A phenylalanine in a loop sits among the aliphatic and charged side chains of this site on the actinomycete 2-oxoglutarate dehydrogenase E2 component (dihydrolipoamide succinyltransferase). None of the binders here has been made or assayed; structures and outcomes are all predictions.

Target: MAEILEVKVPHSGSVENVEINEWLVEVGATVEVDQVLADVSTDKVDTELVSPHAGRIVRLLFGEGDEVAVGTVVALMVAASVSEAEAEEALQGYRHASAE

Starting nanobody: QVQLQESGGGLVAAGGSLRLSCAASGNISSFGAMGWYRQAPGKERELVASITSGGDTDYADSVKGRFTISRDNAKNTVYLAMASLKPEDTAVYYCAALSGKGVSDLWLAFLANGYWGQGTQVTVSS

Computed backbone of the complex, before any changes:
Amino acid sequence: MAEILEVKVPHSGSVENVEINEWLVEVGATVEVDQVLADVSTDKVDTELVSPHAGRIVRLLFGEGDEVAVGTVVALMVAASVSEAEAEEALQGYRHASAE
Amino acid sequence: QVQLQESGGGLVAAGGSLRLSCAASGNISSFGAMGWYRQAPGKERELVASITSGGDTDYADSVKGRFTISRDNAKNTVYLAMASLKPEDTAVYYCAALSGKGVSDLWLAFLANGYWGQGTQVTVSS
């Protein structure tokens, strides 16, 4: 099963929340490490969300105008070599909710 | 710390109705999406219905026309009105809440980032 790679809102000083202003990539895009994925805002500054992975975007979990906490998973990726079928299979198994 | 408390489950005859409630409390003042999931014995947890703070709803095909989701944003409370219940609806029903609004796969957003209740049993006798 292919590995699902998470893109999280990174910690930055005392910032607790960010707003996603604009996604600069779409599902299906292949990106490099540190490639800009979105313009985001905090209560202090506008900045950029960058990818911690090289690979292909398979899901964007939040949209433009959404405000999310630091640490929120906002996108899911796979390695660029993973097919669409393999990615969909991996997503079916992604972090099945623990019933605890 | 966020806590979700479900209520309203129980035993009901086929064709009957129930109304589930779930109140969210804790250190988050609002939730962009809330929803109901269910898990029958031996099965994976599945989406039943979801609702955004803007009132957009989504339903599993198996419950469309029988179940209605609604919410009270001021109380961070979500409701599920269930009608025309079938034995196949028997499951533990879980409330879920998401601090941001999901744009695409709300199921994945809830799985990745959601807060979950302890569940309430709904049993539909034939």

Numbering is sequential along each chain, without an antibody scheme. The nanobody meets the target's Arg59, Phe62, Val73 and Tyr94 through its CDR3 loop, where every change falls. Each candidate is built on and compared with the best design so far, called the reference.

Does L108K weaken or strengthen predicted binding? It weakens it. The binder's Leu108 rests against the target's Arg59 and Tyr94, and with lysine no reliable pose emerges. A positive charge probably sits poorly beside that arginine.

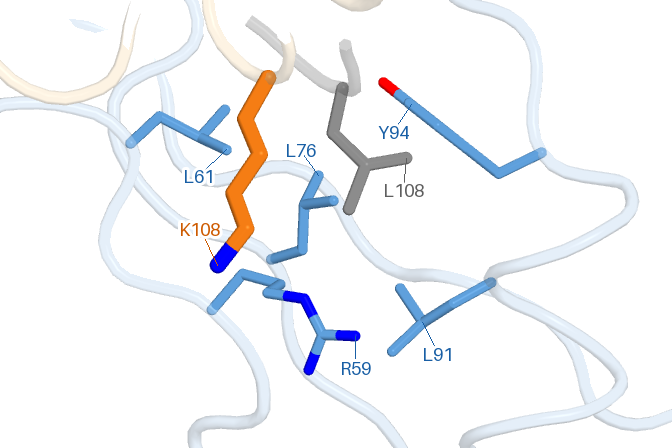
L108K near target Arg59 and Tyr94, with the old side chain gray, the new one orange and target residues blue. Dashes in these pictures mark polar contacts in a single prediction; a bond that most other predictions lack is treated as absent in the text.

Do G100E, A109I and A112E make a better, worse or equivalent binder? A worse one, by prediction. Gly100 and Ala109 only graze the target, while Ala112 lies against its Val73 and Tyr94. The candidate cannot be placed with confidence; a charge on that nonpolar patch is one possible cause.

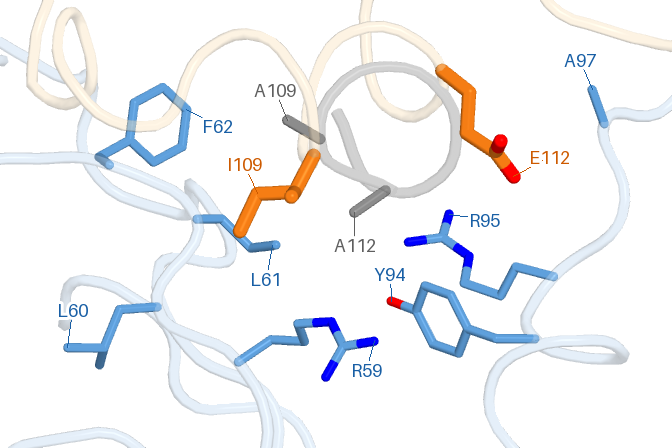
A112E and A109I, laid onto the reference pose, near target Leu61, Tyr94 and Arg95.

Is G100I likely to gain or lose affinity? Likely to lose it. The binder's Gly100 brushes the target's Phe62 and Glu67, and isoleucine leaves the pose uncertain. A side chain that branches so near the backbone may restrict the loop's shape.

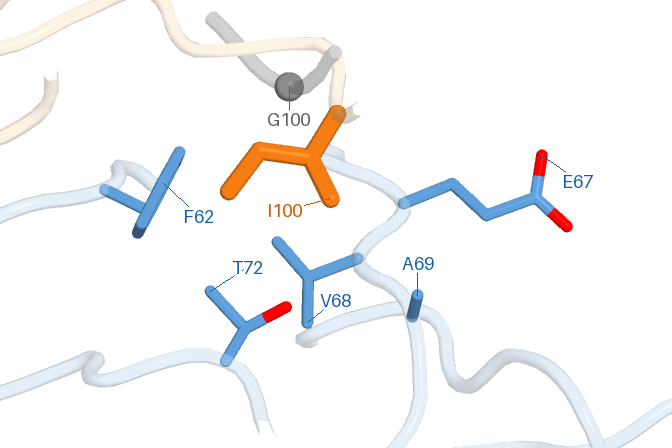
G100I beside target Phe62, Glu67 and Val68.

Does A112M weaken or strengthen binding? It is predicted to weaken it, so the starting design remains the reference. The binder's Ala112 touches the target's Val73 and Tyr94, and its backbone hydrogen-bonds to Arg95. Methionine gives no dependable pose, and the contacts do not reveal why.

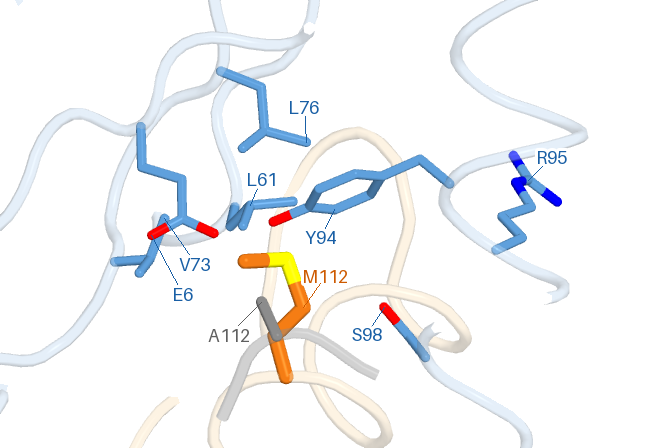
A112M among target Val73, Tyr94 and Arg95.

With G100Q, S104L and W107E, is the binder better, worse or equivalent? Far better in the prediction, and this becomes the reference. Where glycine made scant contact, Gln100 lies against the target's Phe62, Val68 and Thr72, hydrogen-bonding to the last. Leu104 trades serine's hydrogen bond to the target's Leu60 backbone for packing along Leu60 to Gly63 and a backbone pairing with Leu61. Glu107 forms a salt bridge with target Arg95, where tryptophan had no lasting partner.

Elsewhere in the binder, Gly102 gains a backbone bond to target Gly63, and Val103 loses its own to target Leu61. Added nonpolar contact and charge pairing may both help, but no single change can take the credit.

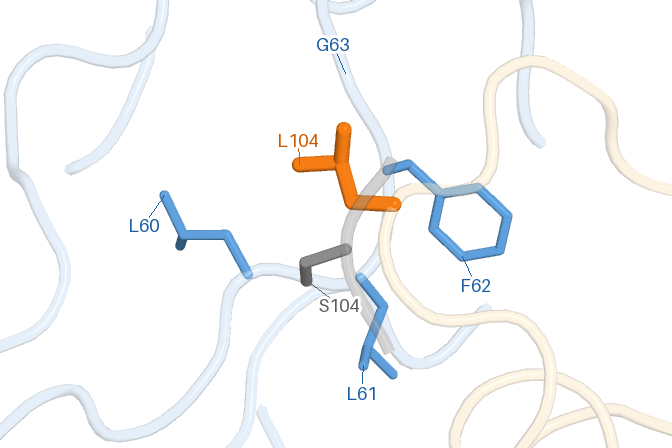
S104L against target Leu60, Leu61, Phe62 and Gly63.

Are L108F and A112L together likely to gain or lose affinity? Likely to gain, and both are carried forward. Phe108 keeps leucine's contacts with the target's Leu61, Leu76, Tyr94 and Arg95, dropping Arg59 and reaching Leu91. Leu112 meets target Val73 and Tyr94, as alanine did. The larger pair plausibly fills this hydrophobic patch more fully. The binder's framework Arg45 also gains a backbone bond with target Ala99, while its Gln100 lets go of target Thr72.

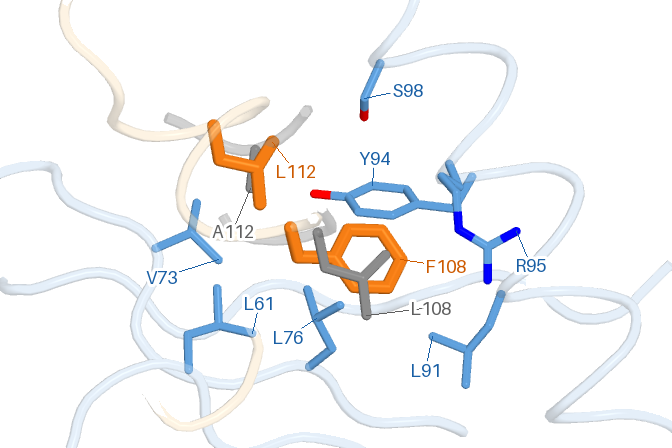
L108F and A112L with target Val73, Leu76, Leu91 and Tyr94.

Do V103G, L104M and F108W weaken or strengthen binding? Neither; predicted binding is about steady, and the reference stays. Gly103 exchanges valine's contact with target Phe62 for a backbone hydrogen bond to target Asp66. Met104 keeps most of leucine's contacts, and Trp108 adds target Arg59 to those of phenylalanine. Both positions seem able to accept another large hydrophobic residue.

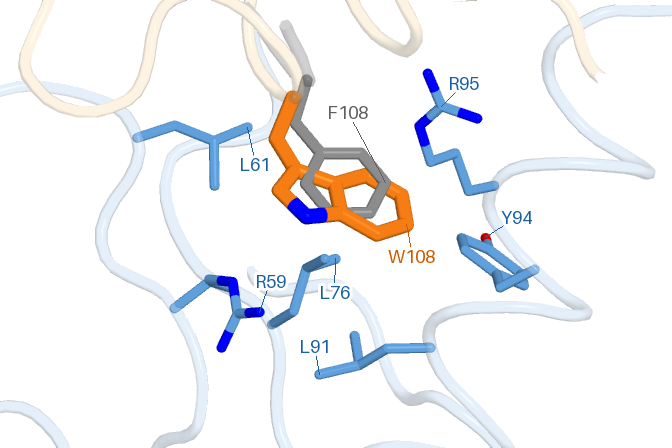
F108W among target Arg59, Leu76, Leu91 and Tyr94.

How do L104M, D105E and L111W rate: better, worse or equivalent? Far worse, as computed, with no convincing pose. In the reference, Asp105 forms a salt bridge with target Arg59, and Leu111 touches the target's Ser98 and Ala99. Since Met104 was tolerated in the previous candidate, suspicion falls on the longer acid or the bulky tryptophan.

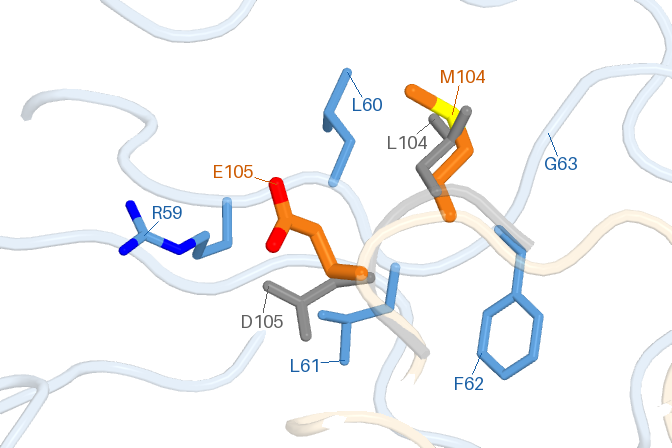
L104M and D105E near target Arg59, Leu61 and Phe62.

Is a candidate with G102T and A109Y likely to gain or lose affinity? Likely to lose a great deal. The binder's Gly102 bonds through its backbone to the target's Gly63 and Asp66, and its Ala109 sits against target Phe62. No clear pose remains, perhaps because tyrosine crowds that ring or threonine strains the loop.

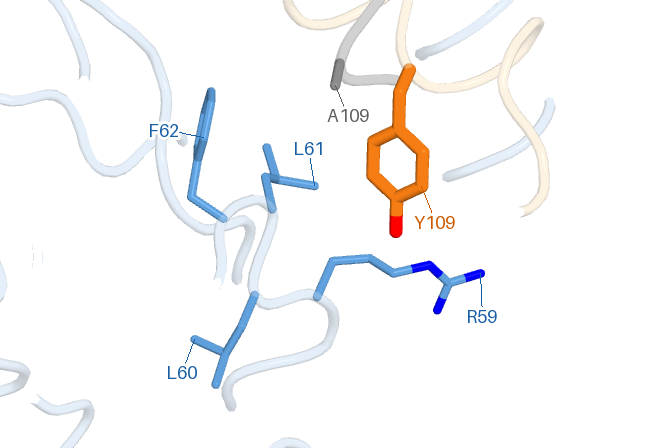
A109Y beside target Leu61 and Phe62.

Do V103S, L104S and L111M weaken or strengthen modelled binding? They weaken it sharply, leaving the placement unresolved. The binder's Val103 and Leu104 both cover target Phe62, and small polar serines would presumably lose that packing. Methionine's share in the result cannot be separated.

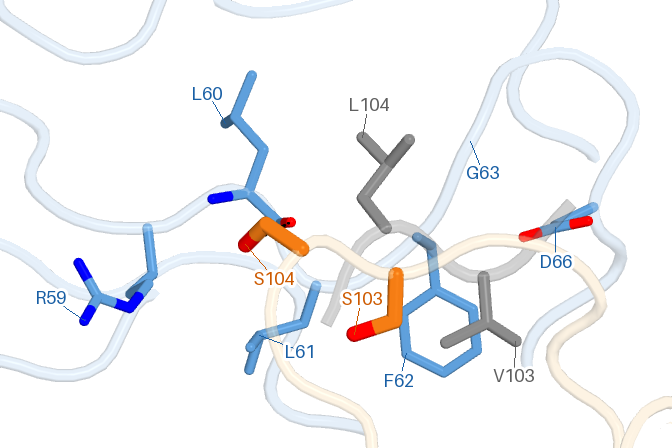
L104S and V103S near target Leu61, Phe62 and Gly63.

Is the binder better, worse or equivalent with K101L, L104I and D105F? The prediction is far worse, without a trustworthy pose. In the reference, Lys101 bonds through its backbone to target Asp66, while Leu104 and Asp105 both pair with the backbone of target Leu61. Phenylalanine cannot keep aspartate's salt bridge, and isoleucine may disturb the pairing.

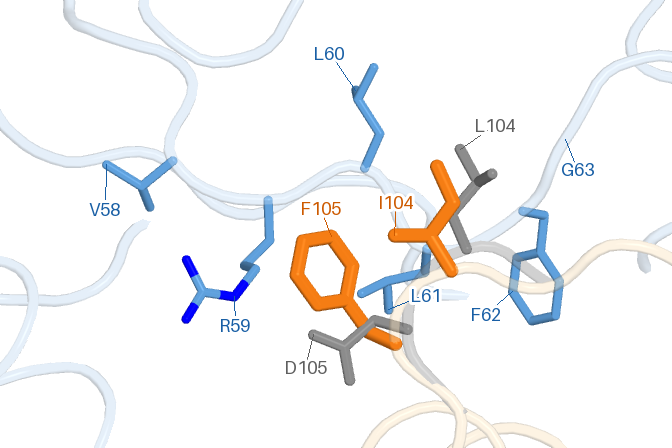
L104I and D105F, laid onto the reference pose, near target Arg59 and Leu61.

Should L104W, A109Y and L112I be expected to gain or lose affinity? A large loss is expected. The binder's Leu104 and Ala109 both touch target Phe62, and its Leu112 meets the target's Val73 and Tyr94. The candidate finds no definite placement. Two large rings may overcrowd Phe62, although the isoleucine could also matter.

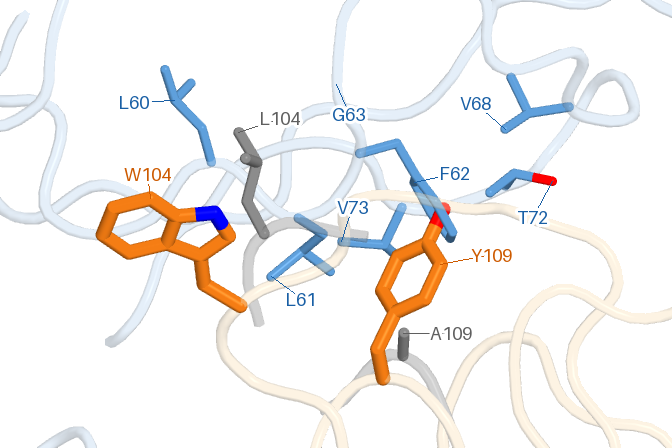
L104W and A109Y, overlaid on the reference pose, around target Leu61, Phe62 and Val73.

Does G102N weaken or strengthen binding? It greatly strengthens predicted binding and joins the reference. Asn102 preserves glycine's backbone bonds to the target's Gly63 and Asp66, and adds packing against Gly63 and a hydrogen bond to the Glu64 backbone. The binder's Val103 also gains a backbone bond to target Asp66. This lone change earns the credit, probably because a short amide suits the exposed backbone of the target's loop.

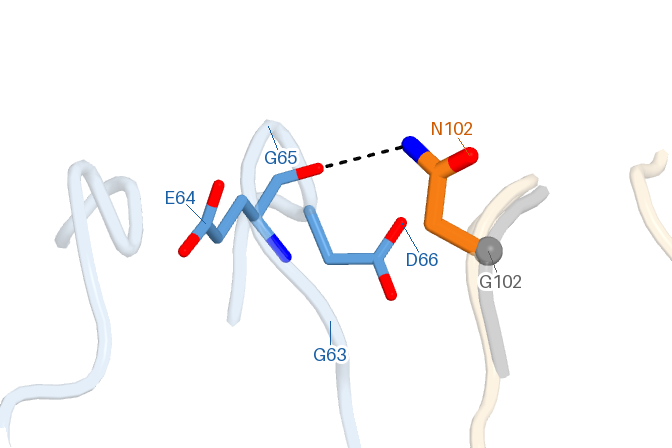
G102N alongside target Gly63, Glu64 and Asp66.

Do Q100N, N102Y and N113L give a better, worse or equivalent binder? A far worse one is predicted, and its pose is in doubt. The binder's Gln100, Asn102 and Asn113 hydrogen-bond to the target backbone at Glu67, Glu64 and Val73, respectively. Shortening one amide and removing the others probably undoes those bonds.

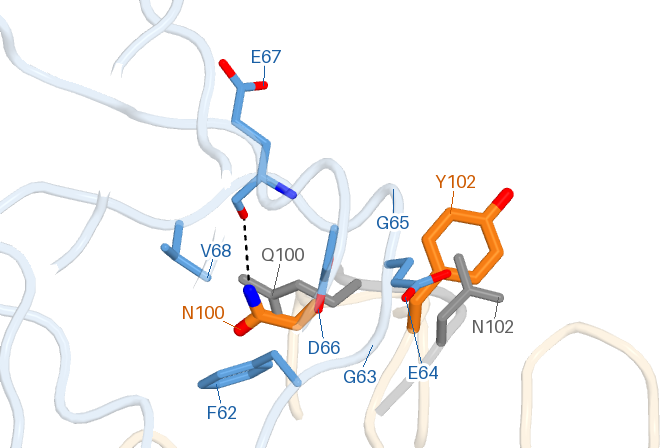
N102Y and Q100N near target Glu64, Asp66 and Glu67.

Is K101Y likely to gain or lose affinity? Likely neither; predicted affinity roughly holds, and the reference keeps lysine. Either residue bonds to target Asp66 through its backbone, which suggests that the side chain matters little here.

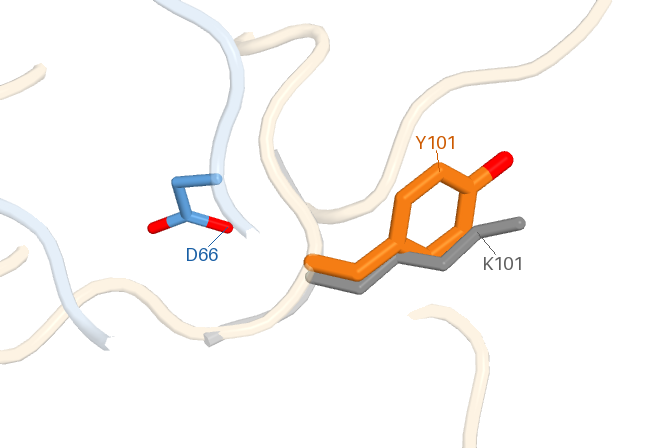
K101Y beside target Asp66.

Do Q100P, L104E and L112W weaken or strengthen computed binding? They weaken it greatly, and no credible pose appears. Proline cannot supply glutamine's hydrogen bond to target Glu67, glutamate puts charge where leucine covered target Phe62, and tryptophan may be too bulky beside the target's Val73 and Tyr94. Any of these could contribute.

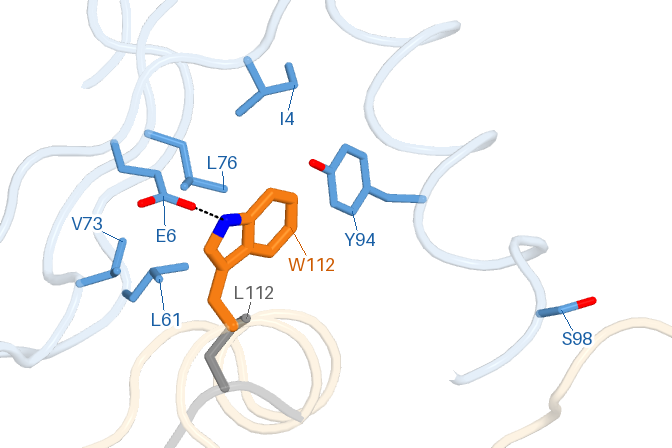
L112W among target Val73, Leu76 and Tyr94.

With Q100L, K101Y and N102H, is the binder better, worse or equivalent? Worse, by prediction. Leu100 keeps glutamine's packing but loses the hydrogen bond to the target's Glu67 backbone, while Tyr101 bonds as lysine did. His102 retains asparagine's bonds and adds contacts with the target's Gly65 and Asp66, yet binder Val103 loses its bond to Asp66. The lost bonds may outweigh the additions, though the contacts do not settle it.

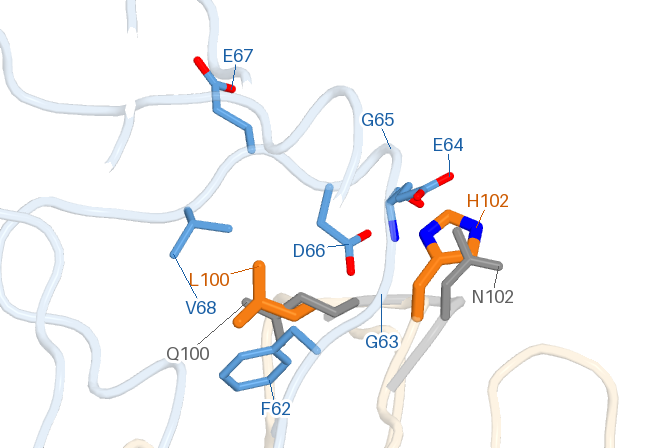
N102H and Q100L near target Phe62, Asp66 and Glu67.

Which design comes out best? The one carrying G100Q, G102N, S104L, W107E, L108F and A112L, which has a confidently modelled interface and is predicted to bind far better than the start.

Final nanobody: QVQLQESGGGLVAAGGSLRLSCAASGNISSFGAMGWYRQAPGKERELVASITSGGDTDYADSVKGRFTISRDNAKNTVYLAMASLKPEDTAVYYCAALSQKNVLDLEFAFLLNGYWGQGTQVTVSS

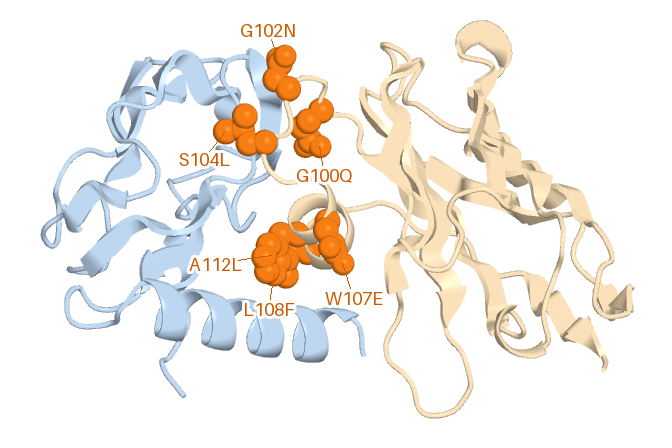
The whole final complex, with the target pale blue, the binder pale orange and side chains that differ from the start as orange spheres.

What does this target want from a binder? The predictions favor a hydrophobic center in CDR3: Leu104 along the target's Leu60 to Gly63, an aromatic residue at 108 against its Leu61, Leu76, Leu91 and Tyr94, and Leu112 beside its Val73. Around that center they favor amides at binder positions 100, 102 and 113 to bond with the target's backbone, Asn102 having the clearest support, and acids at 105 and 107 to meet the target's Arg59 and Arg95. The binder's framework Glu44 and Arg45 hold the target's C-terminal end, while binder position 101 accepts lysine or tyrosine.

The predictions disfavor lysine at binder position 108, isoleucine at 100 and methionine at 112, each tried alone in the starting design. Less certainly, because the changes came in groups, they argue against serine or glutamate at 104, tyrosine at 109, and replacing Asp105 or the amides that reach the target's backbone.